Designing an antibody Fv against a CPXCG protein

The target is a CPXCG motif-containing cysteine-rich protein from Planctomycetota.

Target sequence: MSEPDRDPPPELFDNDGSYICDSCGEEIVIPLDPVAGHSQTFVEDCPVCCNPSVIHVDWEGAEARVWAESEQDRF

Starting Fv, numbered sequentially along each chain: VH: QVQLVQSGAEVKKPGASVKVSCKASGYTSTSPLIQWVRQAPGQGLEWMGEINTLFDRTEYTENFKDRVTMTRDTSTSTVYMELSSLRSEDTAVYYCARPIIIRGYPGGLDVWGQGTLVTVSS VL: DIQMTQSPSSLSASVGDRVTITCGASENISSYLNWYQQKPGKAPKLLIYGADKLADGVPSRFSGSGSGTDFTLTISSLQPEDFATYYCQNDSGSVWTFGQGTKVEIK

Nothing here comes from experiment: all structures and binding effects are computed predictions.

Problem 1. What does heavy S29N+I102T do to the predicted strength of the complex?

Solution. It strengthens it, and the variant becomes the current lead. Heavy Ser29 has no lasting contact, whereas the longer Asn29 reaches target Val54. Heavy Thr102 keeps the backbone hydrogen bond that Ile102 makes with target Val43. The added contact may explain the gain, but neither mutation is tested alone.

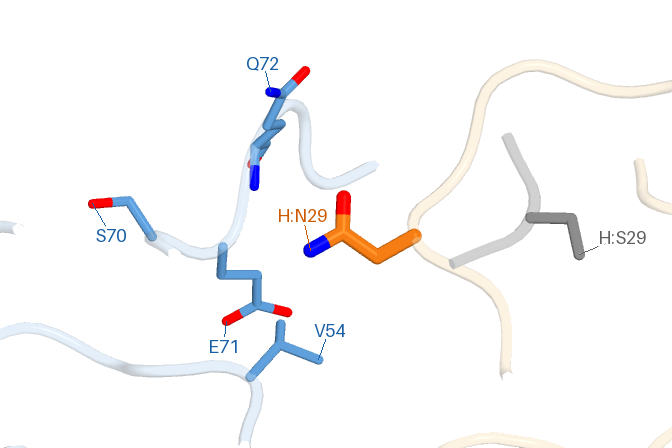
Heavy S29N near target Val54 and Ser70 to Gln72, with the old binder overlaid on the new pose, the old side chain gray, the new one orange and target residues blue. Only one of the repeated predictions is pictured each time, with dashes for its possible hydrogen bonds; a bond that most other predictions lack is treated as absent in the text.

Problem 2. Does heavy G104L + light G93N favour or disfavour predicted binding?

Solution. It disfavours it, so the lead stands. Heavy Leu104 keeps the backbone bond to target Val43 and adds contact with target Glu44. Light Asn93 keeps backbone bonds to target Ala36 and His38 and also bonds to Val35. These contacts do not explain the loss.

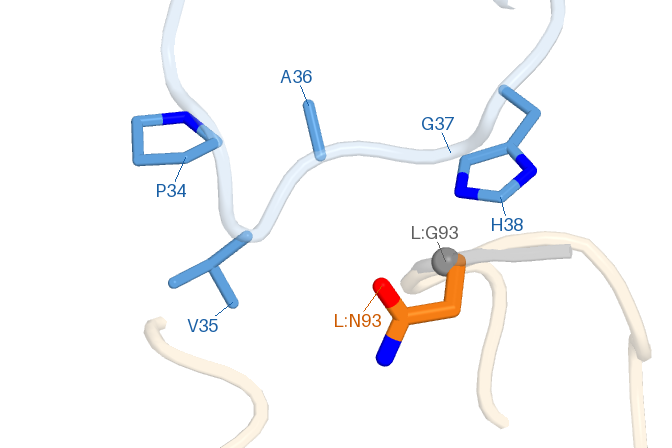
Light G93N beside target Pro34 to His38.

Problem 3. Does heavy L54R+R57F retain less predicted affinity than the current lead?

Solution. Yes, it retains less and is set aside. Heavy Arg54 stays against target Trp67 but trades leucine's contact with target His56 for a salt bridge to Glu69. Heavy Phe57 only grazes target Ser39, giving up arginine's salt bridge to target Asp58 and hydrogen bond to the Trp59 backbone. Heavy Asn52 and Phe55 also lose contacts. The new charge pair apparently cannot repay these losses.

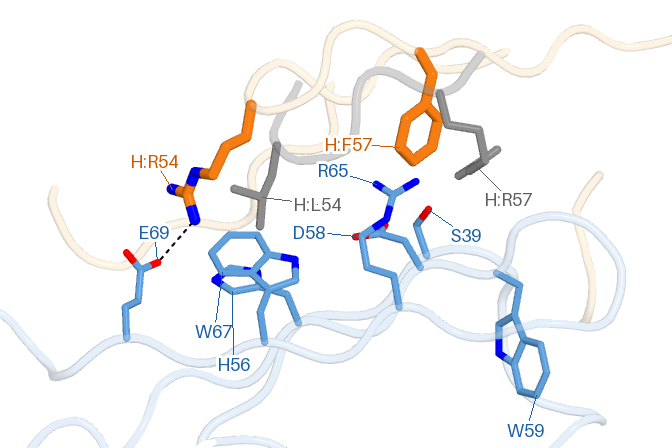
Heavy L54R+R57F with target His56, Asp58, Trp67 and Glu69.

Problem 4. What does heavy R103N do to the modelled strength of the complex?

Solution. It weakens it greatly and is dropped. Heavy Arg103 forms a salt bridge with target Asp45, which the shorter, neutral asparagine cannot replace. That is a plausible cause, but the variant cannot be placed reliably on the target, so its contacts are unknown.

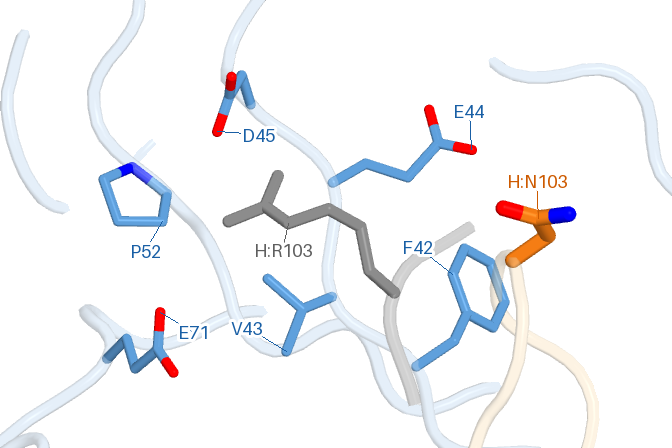
Heavy R103N, overlaid on the earlier design's pose, near target Val43, Glu44 and Asp45.

Problem 5. Is heavy T28I+G104V expected to favour binding or disfavour it?

Solution. It is expected to disfavour it, and neither mutation is kept. Heavy Thr28 rests against target Phe75, while Ile28 only brushes target Gln72. Heavy Val104 loses glycine's backbone bond to target Val43. Both variants that enlarge position 104 fare worse, suggesting that glycine suits this strand contact, though each carries another mutation.

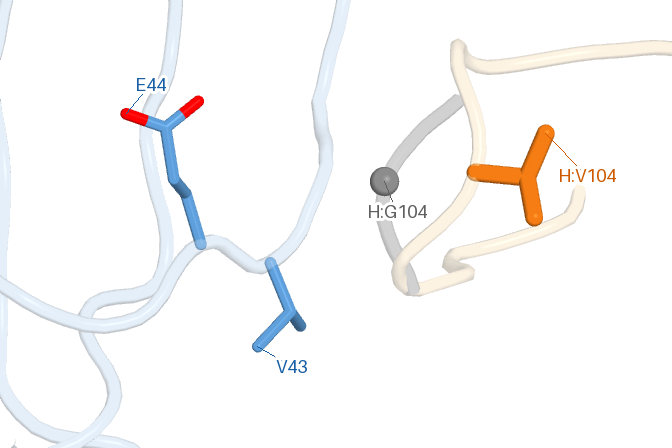
Heavy G104V beside target Val43 and Glu44.

Problem 6. Does heavy T30N retain less computed affinity than the current lead?

Solution. No, it retains about the same, and the lead is unchanged. Heavy Thr30 scarcely reaches target His56 and Asn30 has no consistent partner, so there seems little to lose.

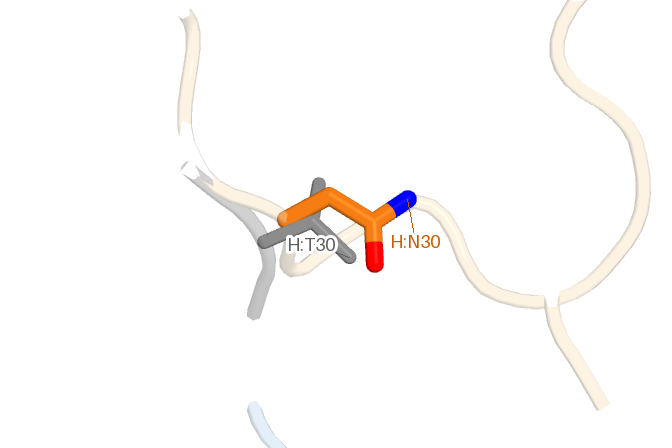
Heavy T30N, with no target residue close enough to draw.

Problem 7. What does heavy F55G do to the predicted strength of the complex?

Solution. It weakens it, so heavy Phe55 stays. Its ring lies against target His56, Asp58, Arg65 and Trp67, and glycine holds none of them. Neighbouring contacts rearrange: heavy Thr53 meets target His56 while heavy Pro32 and Leu54 leave it. This strand surface probably needs a broad side chain to cover it.

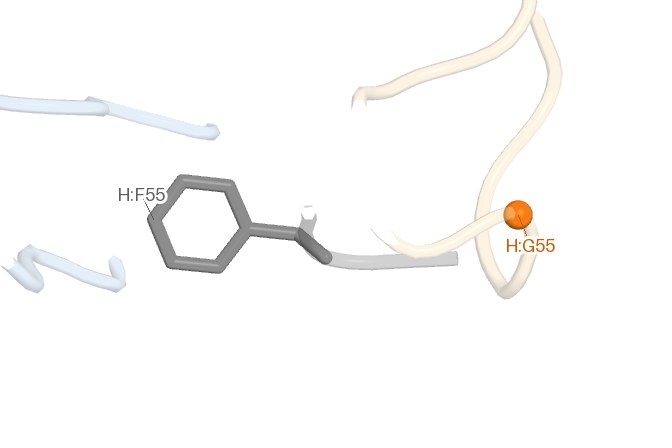
Heavy F55G, with the old binder overlaid on the new pose and no target residue close enough to draw.

Problem 8. Does light Y32L+S92T favour or disfavour modelled binding?

Solution. It disfavours it and is discarded. Light Tyr32 hydrogen-bonds to target Asp33 and lies against Asp33, Val35 and Ala36; leucine, lacking ring and hydroxyl, keeps only Ala36. Light Thr92 loses serine's bond to the target Val35 backbone, and backbone bonds from light Asp91 and Gly93 to target Gly37 and Ala36 also go. Together the mutations appear to loosen the fit around this target loop.

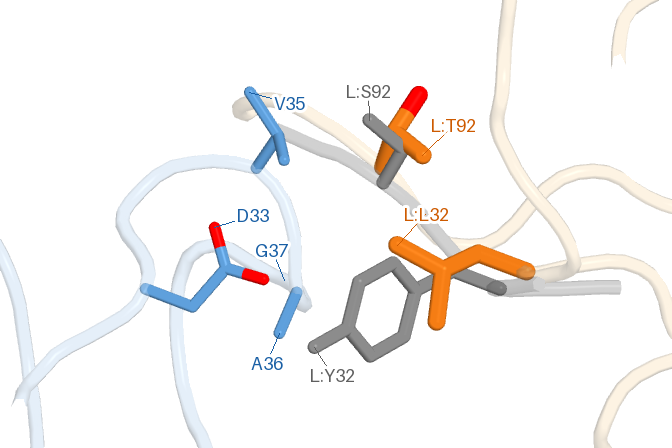
Light Y32L+S92T with target Asp33, Val35, Ala36 and Gly37.

Problem 9. Does heavy F55W+D110G retain less predicted affinity than the current lead?

Solution. No, it holds more and becomes the current lead. Heavy Trp55 covers target His56, Asp58, Arg65 and Trp67, as phenylalanine does, while heavy position 110 has no stable target contact before or after. The larger ring may fit better, or glycine may alter its own loop; the contacts cannot say which mutation helps.

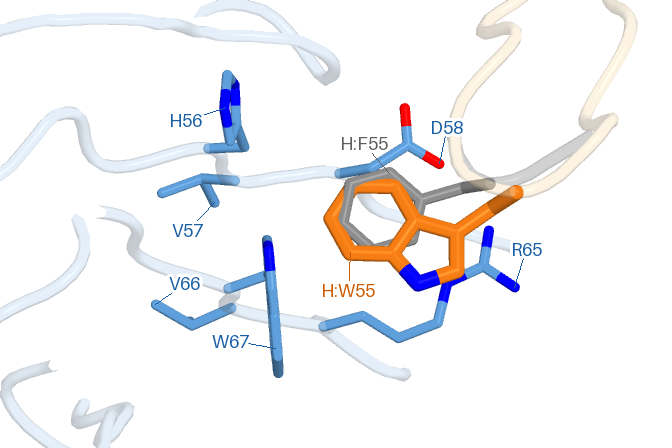
Heavy F55W with target His56, Asp58, Arg65 and Trp67.

Problem 10. What does heavy S31Y do to the computed strength of the complex?

Solution. It strengthens it and is carried forward. Heavy Ser31 only skims target Thr41, whereas Tyr31 settles against target Phe75, pairing aromatic side chains. Nearby, the heavy Thr28 backbone gains a bond to target Asp73, and heavy Asn29 leaves target Val54 to hydrogen-bond with Glu69. The gain belongs to this mutation, though it may act partly through its neighbours.

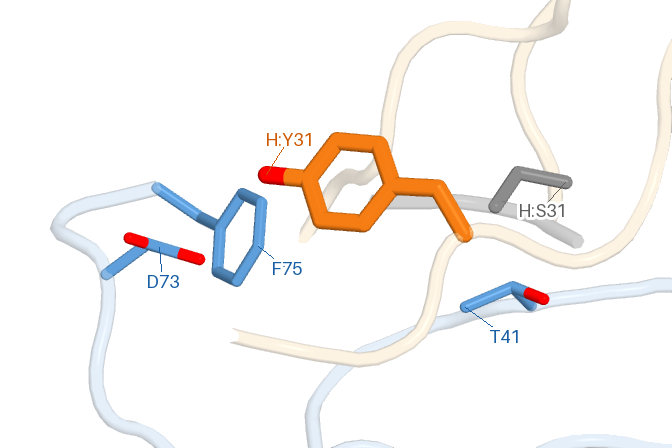
Heavy S31Y with target Thr41, Asp73 and Phe75.

Problem 11. Does heavy R57T favour or disfavour predicted binding?

Solution. It strongly disfavours it, so heavy Arg57 remains. Arginine forms a salt bridge with target Asp58, touches Glu60 and bonds to the Trp59 backbone. Threonine hardly reaches this patch, and heavy Asn52 also loses its bond to target Asp58. As step 3 suggests, a long, positive side chain seems to suit this acidic site, even with target Arg65 nearby.

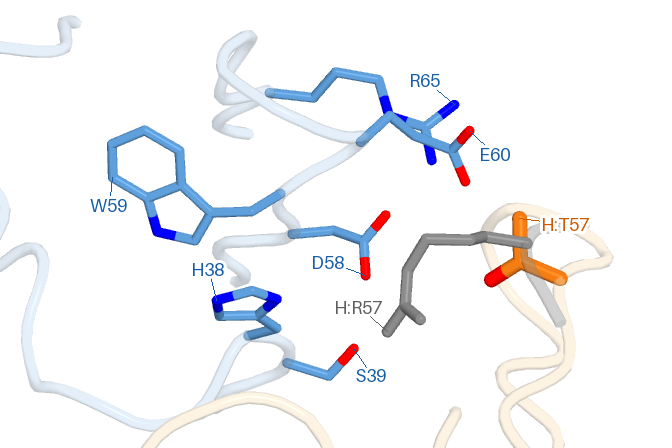
Heavy R57T with target Asp58, Trp59, Glu60 and Arg65.

Problem 12. Does heavy N29S+W55F retain less modelled affinity than the current lead?

Solution. Yes, it retains less, and the lead stands. Heavy Asn29 by now hydrogen-bonds to target Glu69 and the backbone of Ser70, Gln72 and Asp73; serine keeps none of this, and heavy Thr28 and Thr30 lose bonds too. Heavy Phe55 lacks tryptophan's contact with target Val66, although its backbone bonds to target Arg65. Either reversal could contribute to the loss.

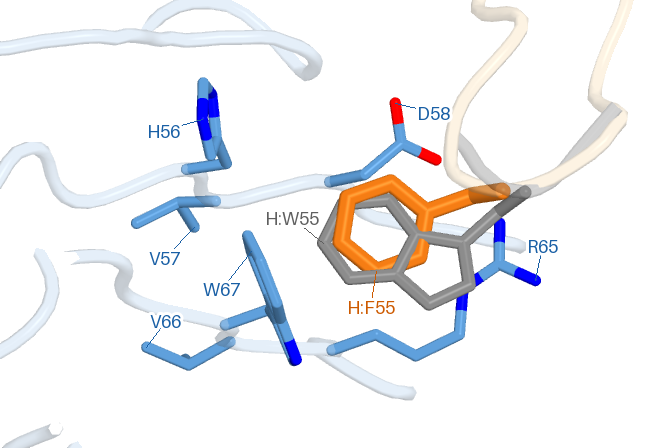
Heavy W55F with target His56, Arg65, Val66 and Trp67.

Problem 13. What does light G93H do to the predicted strength of the complex?

Solution. Nothing notable, and it is not adopted. Light His93 preserves the backbone bonds to target Val35, Ala36 and His38. It also leans on Val35, while light Ser92 loses its bond there. Position 93 works through its backbone, which may be why it tolerates this side chain.

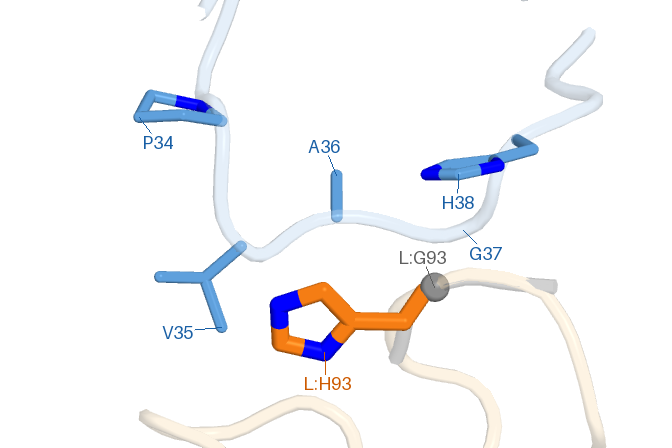
Light G93H beside target Val35, Ala36 and His38.

Problem 14. Does heavy L33H + light Y32L favour or disfavour computed binding?

Solution. It disfavours it sharply, and both mutations are dropped. Heavy His33 keeps leucine's contact with target Ser39 and adds a hydrogen bond to Thr41. Light Leu32 touches target Val35 and Ala36 but again loses Asp33, and heavy Tyr31 parts from target Phe75. Losing light Tyr32 is a likely cause, though histidine may share the blame.

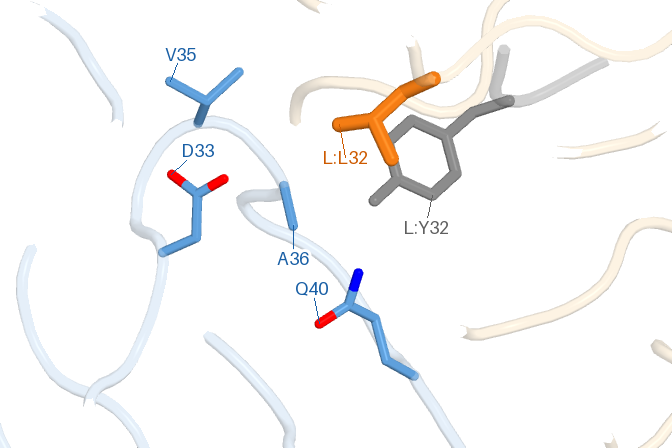
Light Y32L with target Asp33, Val35, Ala36 and Gln40.

Problem 15. Does light Y32H retain less predicted affinity than the current lead?

Solution. Yes, far less, so light Tyr32 stays. Histidine keeps none of tyrosine's contacts with target Asp33, Val35 and Ala36. The binder shifts, separating light Ser30 from target Val35 and heavy Tyr31 from target Phe75. With leucine variants also faring worse, the site appears to need tyrosine's combination of reach, ring and hydroxyl.

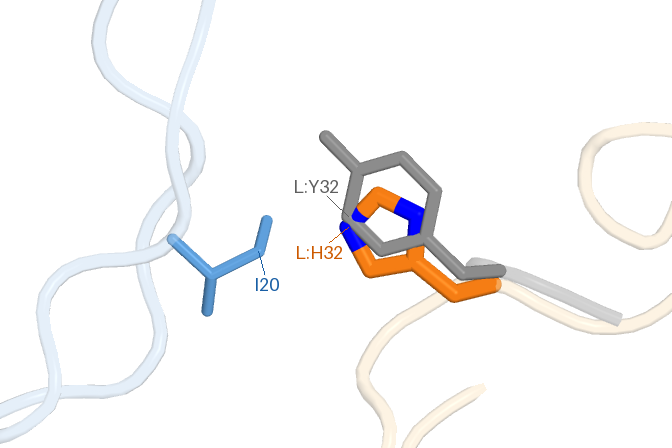
Light Y32H near target Ile20, with the old binder overlaid on the new pose.

The best design overall is the lead from step 10, carrying heavy S29N+S31Y+F55W+I102T+D110G and an unchanged light chain. It is predicted to bind far better than the start.

Final sequences: VH: QVQLVQSGAEVKKPGASVKVSCKASGYTNTYPLIQWVRQAPGQGLEWMGEINTLWDRTEYTENFKDRVTMTRDTSTSTVYMELSSLRSEDTAVYYCARPIITRGYPGGLGVWGQGTLVTVSS VL: DIQMTQSPSSLSASVGDRVTITCGASENISSYLNWYQQKPGKAPKLLIYGADKLADGVPSRFSGSGSGTDFTLTISSLQPEDFATYYCQNDSGSVWTFGQGTKVEIK

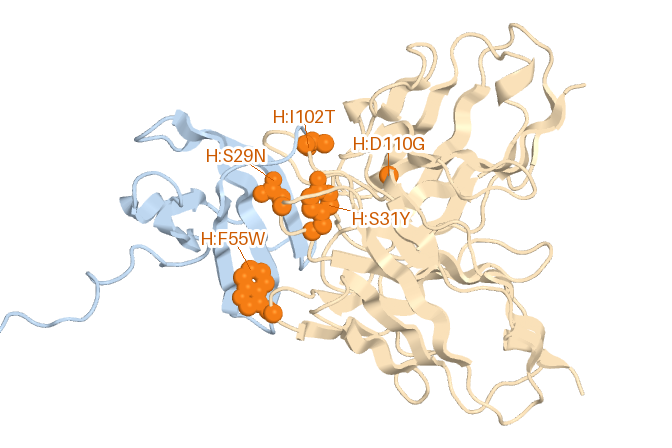
The final complex, with the target pale blue, the binder pale orange and side chains that differ from the start as orange spheres.

Against this target, the predictions favour arginines at heavy 57 and 103, facing target Asp58 and Asp45, and tyrosine at light 32, facing the target's Asp33 loop. They favour a large aromatic at heavy 55 over target His56 and Trp67, and tyrosine at heavy 31 against target Phe75. Hydrogen-bonding asparagine at heavy 29, and tryptophan over phenylalanine at heavy 55, have support only from paired mutations.

The favoured designs also preserve backbone pairing between heavy 102 and 104 and target Val43, and between light 91 and 93 and target Val35 to His38. The predictions argue against replacing either arginine with a neutral residue, shrinking light Tyr32, removing the ring at heavy 55 and, less certainly, enlarging heavy Gly104.